The target is L-threonylcarbamoyladenylate synthase from the Nitrospinae/Tectomicrobia group.

Target sequence: MGPARSPEIARVAETLPVSPDAPGDAVIGRAAASLRGGGVVALPTDTLYGLCARAEDAGALEKLYAIKGRRPGKGAPVLIGHLDQLLILTQPLNEELWERFYLLWPGPLTLILPARENLSPLLAEKGGVAVRFPDQPLCQTLARTAGPFAATSANPPGEPPLADAASIAARFGGEIDLILDGGPPAGAPPSTVVDARAGAPLLLREGAVPFDKVLEIWGDA

Starting minibinder sequence: EEREYEEIQRKKREFFEDFFAPLRRRRRAASSSSSSSSSGSASAAAAAAAGGDGNRPMTEEETRDFVERVKEFEEKNREQIQAASAARRRR

Predicted starting complex, target first:
């Protein structure tokens, strides 16, 4: 068994420029094709760059988590491009939850919702799936085109997130399939995370959406 | 700009009331027998008193219908929604 040499022919992910607020059809088509083909794509989200894989593609999710070093069952949030994509991800929901979603989304809010029973266990943790509907055209259009996708921070475990396409290419370019370079990240605070599975919302992390606003929408001022 | 956001939020609440009020009335009519009487307008207080059907899971069909009507609402209000969203994305 010969020693492995790192071959110079190892693939390095292509980097494509994108305008996150006005993505062109060609770059959306390329990114969507990569996601549908089981690829992992780095792209700017509404907060930071993320490493992304289609939520409905268990093989792509395994690849994503292997790159990140995560154990199975620690779910990344799933980004959607419209509320109809909740039908892919969640159990049936109460009408009051639909009003609450529509008043709070799109926006920097992650909701833990009851996971659909056939959803990959890599996304579902204790029966819940984390979902975000970002107010950002790139993520919305890509999710509409390729289906909802999981997004993890673009960092090695225990390190700060990488903040530009060049750094991501240097660290992950040999392991992922495509990088969308949207320039500096939006720099927004992290999303607020709320578990919405019970009657009262449970705050897990306060971020860009104040919890008082969530309580106002739930009617528990 | 913030007024555009608040106006869209108000329209969303009206859309929500318009969508769910008929569904709640059908559910109540199915459970109360004989009443083709037409002079009632009443129902907000009765819905509150009944504890609200809003806590029931929607069926998949009801959910798909809701989402399609959300798409129609968004199309009718596209310019206002885009303006409010663009204003909020600017720093």
């Amino acid at each position: 068994m010969g020693p492995a040499r790192s071959p110079e022919i190892a693939r390095v992910a292509e980097t494509l420029p994108v305008s996150p607020d006005a993505p062109g059809d060609a770059v959306i088509g390329r990114a969507a094709a990569s996601l549908r083909g089981g690829g992992v794509v780095a792209l700017p989200t509404d907060t930071l760059y993320g490493l992304c894989a289609r939520a409905e593609d268990a093989g792509a999710l395994e690849k994503l988590y292997a790159i990140k070093g995560r154990r199975p069952g620690k779910g990344a949030p799933v980004l959607i491009g419209h509320l109809d994509q909740l039908l892919i991800l969640t159990q049936p929901l109460n009408e009051e939850l639909w009003e609450r979603f529509y008043l709070l989304w799109p926006g920097p809010l992650t909701l833990i919702l009851p996971a659909r029973e056939n959803l990959s266990p890599l996304l579902a943790e204790k029966g819940g799936v984390a979902v975000r509907f970002p107010d950002q055209p790139l993520c919305q259009t890509l999710a509409r085109t390729a289906g909802p996708f999981a997004a993890t921070s673009a960092n090695p475990p225990g390190e700060p997130p990488l903040a530009d396409a060049a750094s991501i290419a240097a660290r992950f370019g040999g392991e992922i399939d495509l990088i969308l370079d949207g320039g500096p990240p939006a720099g927004a605070p992290p999303s607020t995370v709320v578990d919405a599975r019970a009657g009262a919302p449970l705050l897990l992390r306060e971020g860009a959406v104040p919890f008082d606003k969530v309580l106002e929408i739930w009617g528990d001022a | 700009e913030e007024r555009e956001y608040e106006e869209i939020q108000r329209k969303k609440r009206e859309f929500f009331e318009d969508f769910f009020a008929p569904l709640r009335r059908r559910r109540r009519a199915a459970s109360s027998s004989s009443s083709s009487s037409s002079s009632g307008s009443a129902s907000a207080a009765a819905a509150a008193a009944a504890g609200g059907d809003g806590n029931r899971p929607m069926t998949e069909e009801e959910t798909r219908d809701f989402v399609e009507r959300v798409k129609e609402f968004e199309e009718k209000n596209r310019e206002q929604i885009q303006a409010a969203s663009a204003a909020r994305r600017r720093r």

Every structure and binding outcome described here is a computational prediction, not a measurement.

In the binder's helix 1, K12 hydrogen-bonds to the backbone of target Y102 and lies against Y102 and L103, while R24 forms a salt bridge with target E95. Is the K12E/R24K variant predicted to strengthen or weaken binding? Predicted to weaken it greatly, so the starting design remains the running best. No reliable bound structure emerges. Glutamate cannot donate lysine's hydrogen bond, which may matter, though R24K could share the blame.

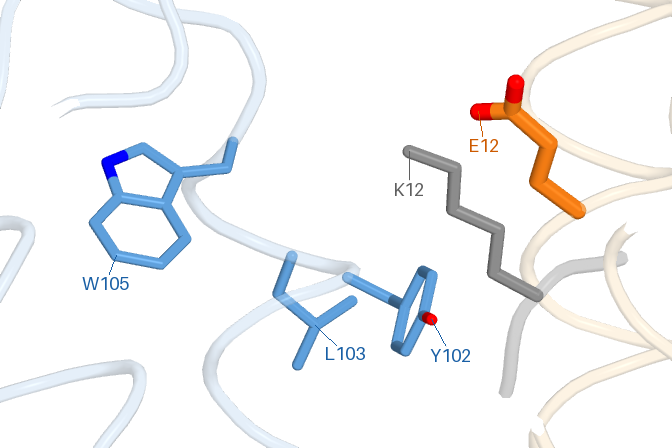
K12E near target Y102, L103 and W105, with the old side chain gray, the new one orange and target residues blue. The close-ups each come from a single predicted structure, whose polar contacts are dashed; a bond that most other predictions lack is treated as absent in the text.

Binder Q9, in helix 1, hydrogen-bonds to the backbone of target L103, and E74, in helix 3, to target H82 and Y102. If the Q9N/E74P variant were built, would it beat the running best? Probably not; it is predicted to fall far short. Its placement on the target is uncertain. Asparagine has less reach than glutamine, and proline both removes the carboxylate and tends to disrupt helices.

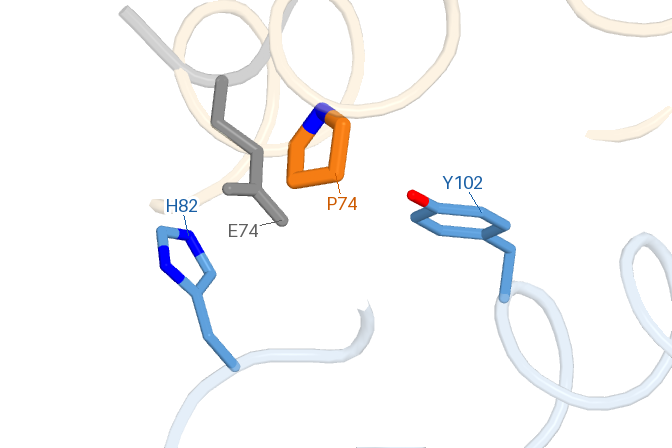
E74P beside target H82 and Y102.

Binder F20, in helix 1, rests against target E95. M58, in the loop, pairs its backbone with target L93 and touches E95 and W98. Is the F20M/M58F variant a predicted upgrade or downgrade for binding? An upgrade, and it becomes the running best. Both new residues keep those contacts, while binder N55 trades a hydrogen bond to target N94 for packing against N94 and E96. Flexible methionine may fit better at 20, but neither mutation is tested alone.

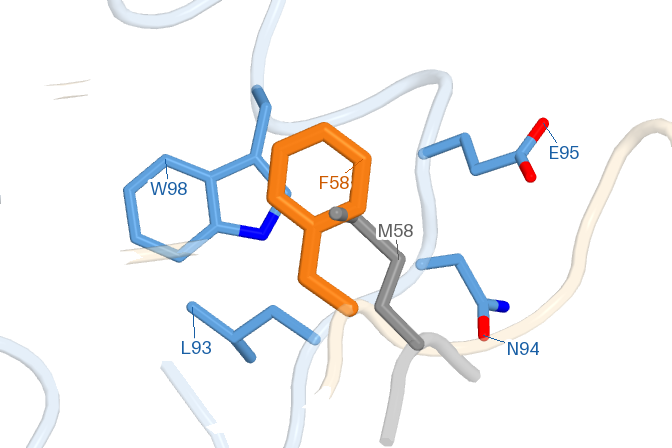
M58F among target L93, N94, E95 and W98.

In helix 1, binder F16 touches target W98 and E99, and R27 forms a salt bridge with E95; F58 holds the loop contacts just described. Should the F16I/R27H/F58V variant be expected to bind worse than the running best? No, it is predicted to bind better, and all three mutations are carried forward.

I16 meets target E99 and L103, H27 touches and hydrogen-bonds to E95, and V58 retains the loop contacts. Elsewhere in the binder, M20 reaches target E99, L23 reaches E95, R24 switches its salt bridge from E95 to E99, and E17 no longer sits near the like-charged E99. Smaller side chains may let helix 1 settle more comfortably, though the credit cannot be divided.

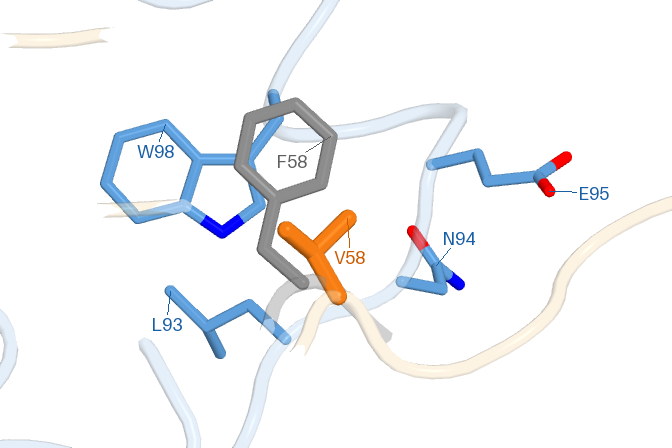
F58V with target L93, N94, E95 and W98.

Binder I16 contacts target E99 and L103. In helix 3, V67 touches target H82, L83 and D84, and V70 touches H82 and Y102. Should I16F/V67L/V70L go into an affinity-maturation round? No; it is predicted to undermine binding badly. F16 leaves L103 for W98 and Y102, both leucines lose H82, and binder K12 loses its hydrogen bond to Y102. Added bulk may push the helices out of position.

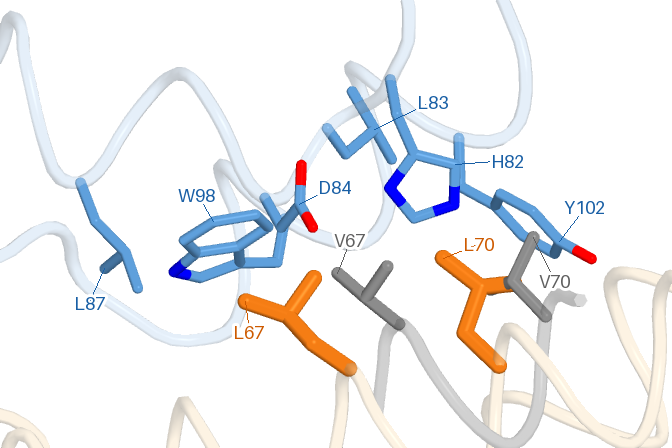
V67L and V70L facing target H82, L83, D84, L87, W98 and Y102.

Binder M20 lies against target E99, while N55, in the loop, touches target N94 and E96 and hydrogen-bonds to the E96 backbone. Is the M20F/N55K variant predicted to strengthen or weaken binding? To weaken it sharply. K55 exchanges that hydrogen bond for a salt bridge with E96, and F20 spans E95 and E99, but binder L23 and H27 lose E95. An exposed salt bridge may be poor compensation.

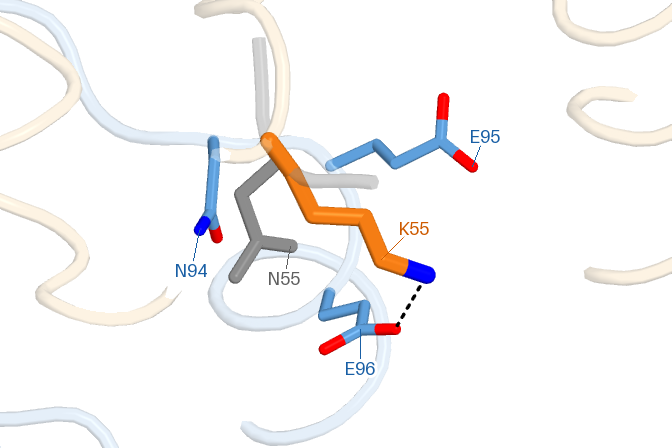
N55K beside target N94, E95 and E96.

Binder I16 sits against target E99 and L103, and G54, in the loop, only grazes target E95. Would the I16F/G54P variant beat the running best? Probably not; its predicted binding is far poorer. P54 meets E96, and F16 again abandons L103 for W98 and Y102. Binder M20 and R24 both lose E99, suggesting that the ring disturbs its neighbors along the helix.

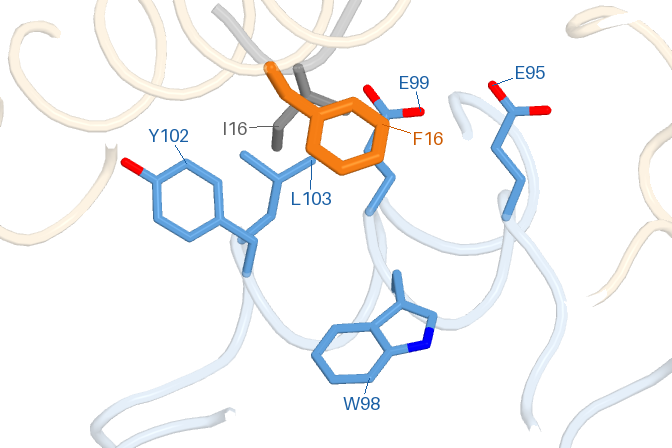
I16F with target E95, W98, E99, Y102 and L103.

Binder M20 touches target E99, and G54 makes only glancing contact with E95. For predicted binding, is the M20F/G54P variant an upgrade or a downgrade? A downgrade. F20 adds contact with E95 and P54 with E96, yet binder L23 and H27 let go of E95. That loss accompanies both variants that restore F20, so its ring may compete with them for room.

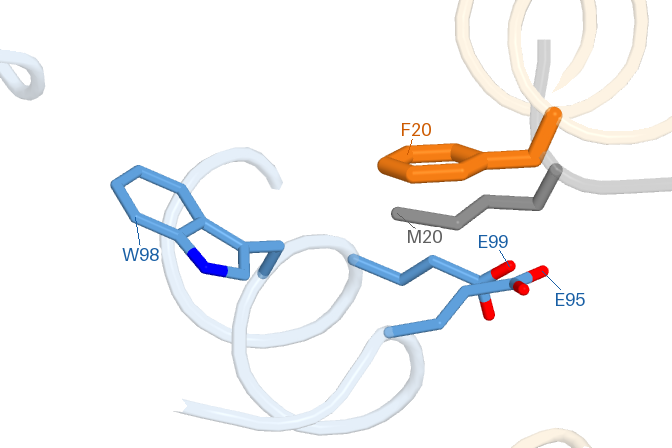
M20F near target E95, W98 and E99.

Binder V58 pairs its backbone with target L93 and touches E95 and W98. In helix 3, R64 leans on target L87, and R88 has no lasting partner. Should the V58L/R64Y/R88N variant be expected to bind worse than the running best? Yes, far worse. The mutated positions keep the same partners, but binder L23 and H27 lose E95. The contacts do not reveal which mutation is responsible.

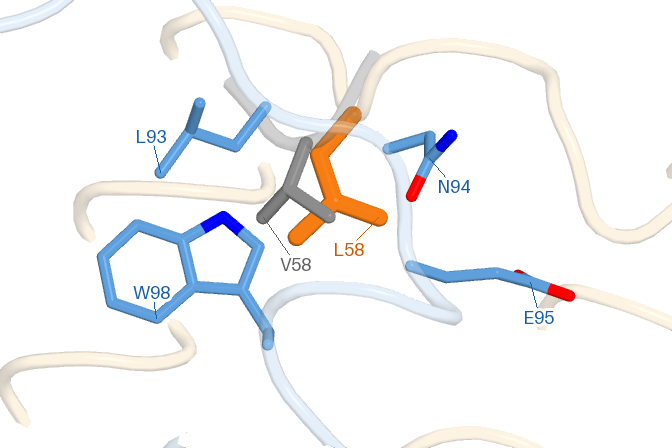
V58L among target L93, N94, E95 and W98.

Binder F19, in helix 1, makes no consistent target contact, and K71, in helix 3, touches target H82. Does F19Y/K71Y belong in an affinity-maturation round? No; predicted binding drops steeply. Y19 still has no partner and Y71 still meets H82, but binder E74 stops packing against H82, F73 loses Y102 and R13 loses L103. The ring at 71 may crowd this region, although F19Y could also act through the binder's fold.

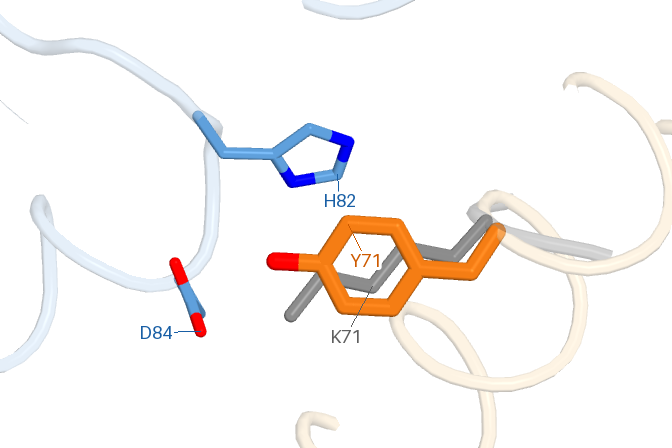
K71Y beside target H82 and D84.

Binder I16 touches target E99 and L103, while V67 nestles against target H82, L83 and D84. Is the I16F/V67F variant predicted to strengthen or weaken binding? Predicted to weaken it greatly. F16 trades L103 for W98, and F67 trades H82 for L87, as L67 also does. Position 67 may suit a small side chain, but both larger replacements come with I16F, which clouds that inference.

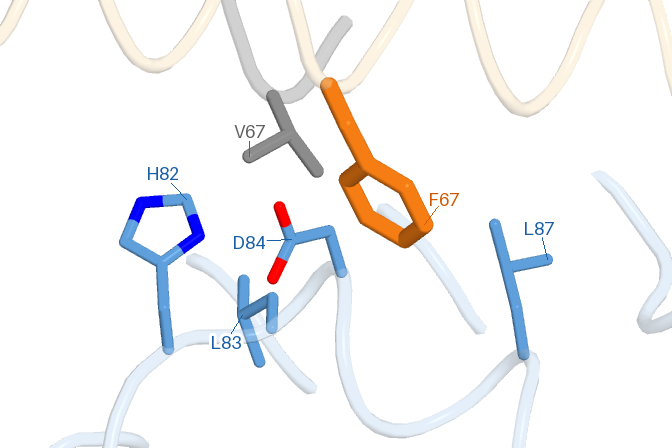
V67F facing target H82, L83, D84 and L87.

Binder L23 rests on target E95, E74 hydrogen-bonds to target H82, and R89, near the end of helix 3, forms salt bridges with target D21 and D135. If built, would the L23N/E74Y/R89S variant beat the running best? Probably not; it is predicted to trail by a wide margin. No dependable complex is obtained. Losing a greasy side chain and two charged anchors at once could plausibly loosen several parts of the interface.

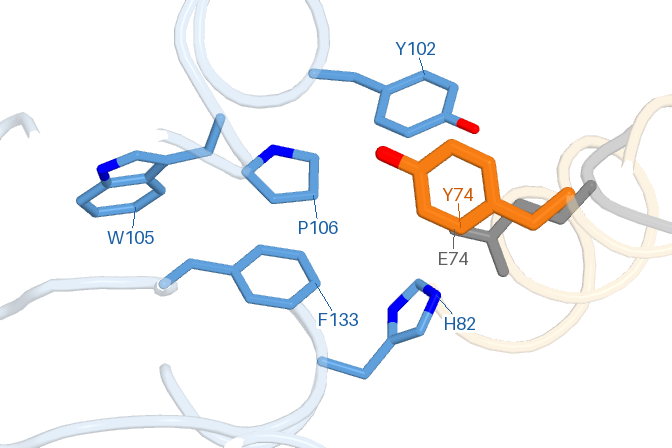
E74Y, with the variant laid onto the earlier design's pose, near target H82, Y102, W105, P106 and F133.

Binder R13, in helix 1, lies along target L103. In helix 3, E60 touches target L87 and forms a salt bridge with R116, and F66 rests on target W98. Is the R13Y/E60R/F66Y variant a predicted upgrade or downgrade? A large downgrade, with no trustworthy bound arrangement. R60 would face the like-charged R116, and Y66 would bring a hydroxyl into a nonpolar contact. Either is a plausible cause, and R13Y may contribute.

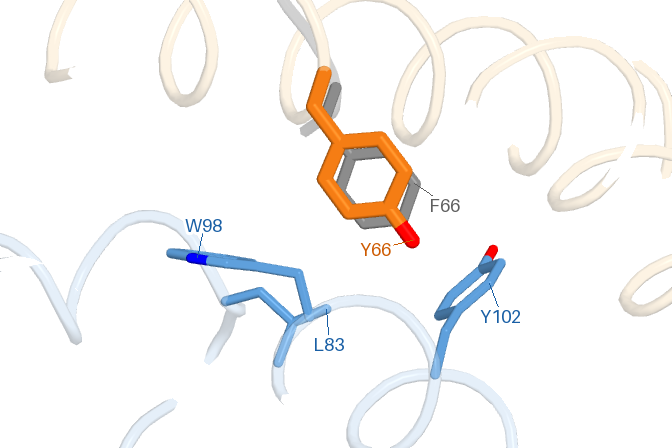
F66Y near target L83, W98 and Y102.

Binder I16 contacts target E99 and L103, and T63, in helix 3, fits against target L87 and W98. Should the I16F/T63S variant be expected to bind worse than the running best? Yes, much worse. F16 keeps only E99, and S63, lacking threonine's methyl group, scarcely reaches L87 or W98. Binder M20 loses E99, as it does whenever F16 returns, which points to the ring as a shared liability.

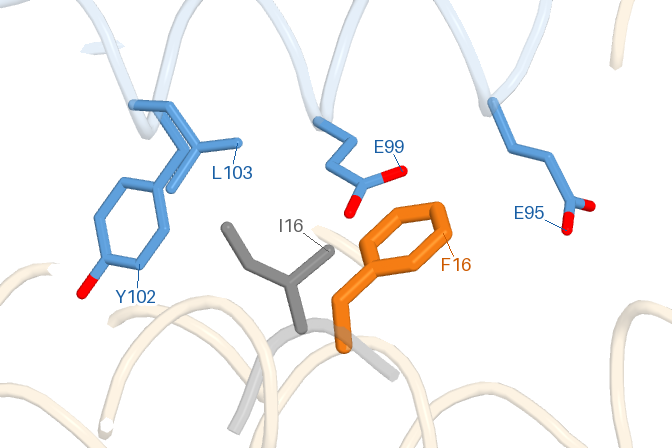
I16F with target E95, E99, Y102 and L103.

In the binder's loop, G54 brushes target E95, while N55 touches N94 and E96 and hydrogen-bonds to the E96 backbone. Should G54P/N55K go into an affinity-maturation round? No; it is predicted to reduce binding. P54 finds no steady partner, and K55 gains a salt bridge with E96 but gives up N94 and the hydrogen bond. This stretch may favor glycine's flexibility and asparagine's short polar side chain.

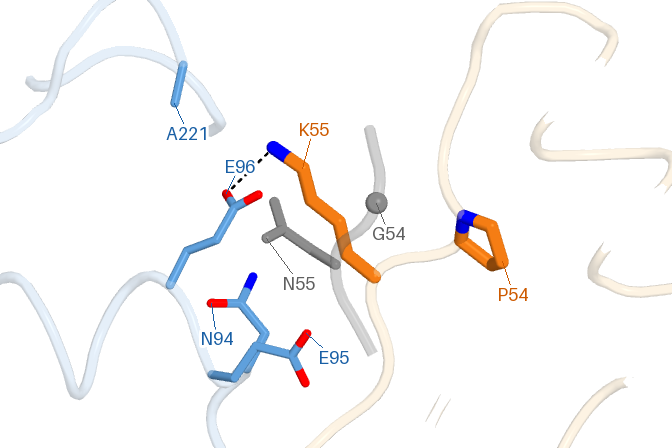
G54P and N55K with target N94, E95, E96 and A221.

Binder H27 hydrogen-bonds to target E95, N55 holds N94 and E96, and R56, also in the loop, pairs its backbone with E95. Is the H27R/N55R/R56T variant predicted to strengthen or weaken binding? To weaken it severely. R55 forms a salt bridge with E96, but R27 and T56 hardly touch the target, and all three hydrogen bonds disappear. Precise hydrogen bonding seems to matter more here than simply matching the target's negative charge.

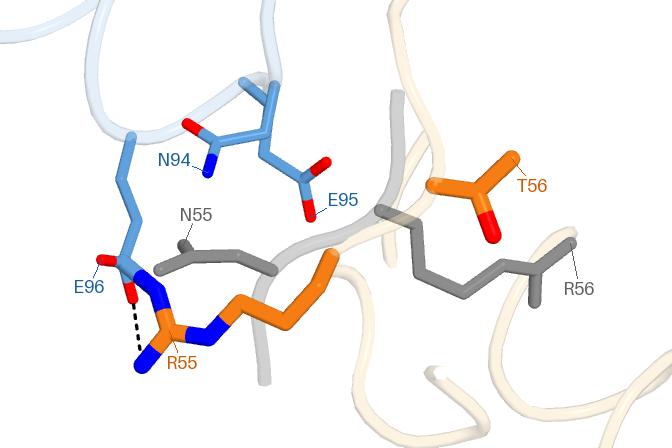
N55R and R56T beside target N94, E95 and E96.

Binder Q9 hydrogen-bonds to the backbone of target L103, R24 forms a salt bridge with target E99, and T63 touches target L87 and W98. Would the Q9W/R24A/T63M variant beat the running best? Probably not; it is predicted to fall far behind. W9 spreads over L103, K213 and I217, and M63 adds L86, but the hydrogen bond and salt bridge are gone. The extra nonpolar contact apparently fails to replace them.

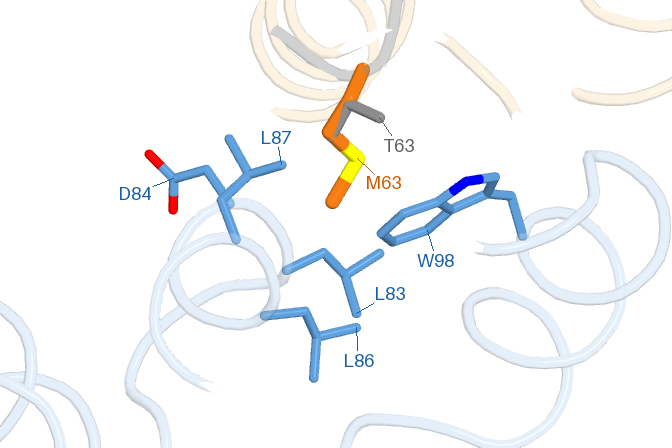
T63M facing target L83, D84, L86, L87 and W98.

The overall best is the design reached with F16I/R27H/F58V. It differs from the start by F16I, F20M, R27H and M58V, and is predicted to bind far better, with a confidently modelled interface.

Final sequence: EEREYEEIQRKKREFIEDFMAPLRRRHRAASSSSSSSSSGSASAAAAAAAGGDGNRPVTEEETRDFVERVKEFEEKNREQIQAASAARRRR

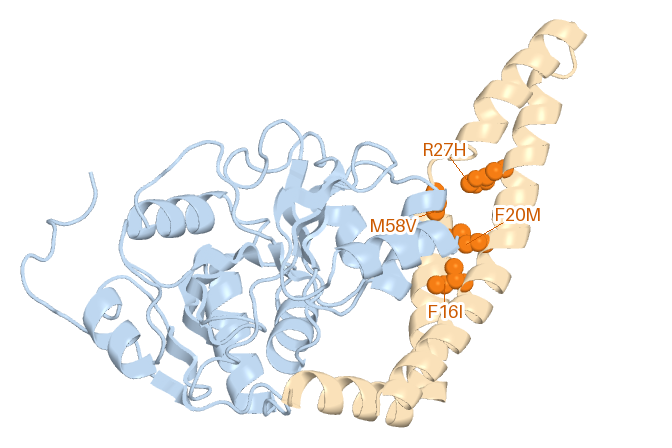
The whole final complex, with the target pale blue, the binder pale orange and side chains that differ from the start as orange spheres.

Because mutations always come in groups, the preferences at single positions are inferences. Along the target's E95, E99 and L103, the predictions favor nonaromatic hydrophobic side chains at binder positions 16, 20 and 23, with H27 hydrogen-bonding to E95 and R24 and R28 pairing with E99 and E95. They also favor hydrogen-bond donors, Q9 and K12, for the target backbone at L103 and Y102.

In the loop, the favored design keeps G54 and N55, and pairs the backbones of R56 and a compact V58 with target E95 and L93. Helix 3 covers target H82, L87, W98 and Y102 with small T63, V67 and V70 and aromatic F66 and F73. Its polar anchors are E60 for target R116, E74 for H82, and R89 for D21 and D135.

The predictions weigh against restoring phenylalanine at 16 or 20, enlarging 67 or 70, putting proline at 54 or 74, placing a long positive side chain at 55, and reversing the charge at 12 or 60. Overall, they favor snug packing that preserves the hydrogen bonds and salt bridges over added bulk.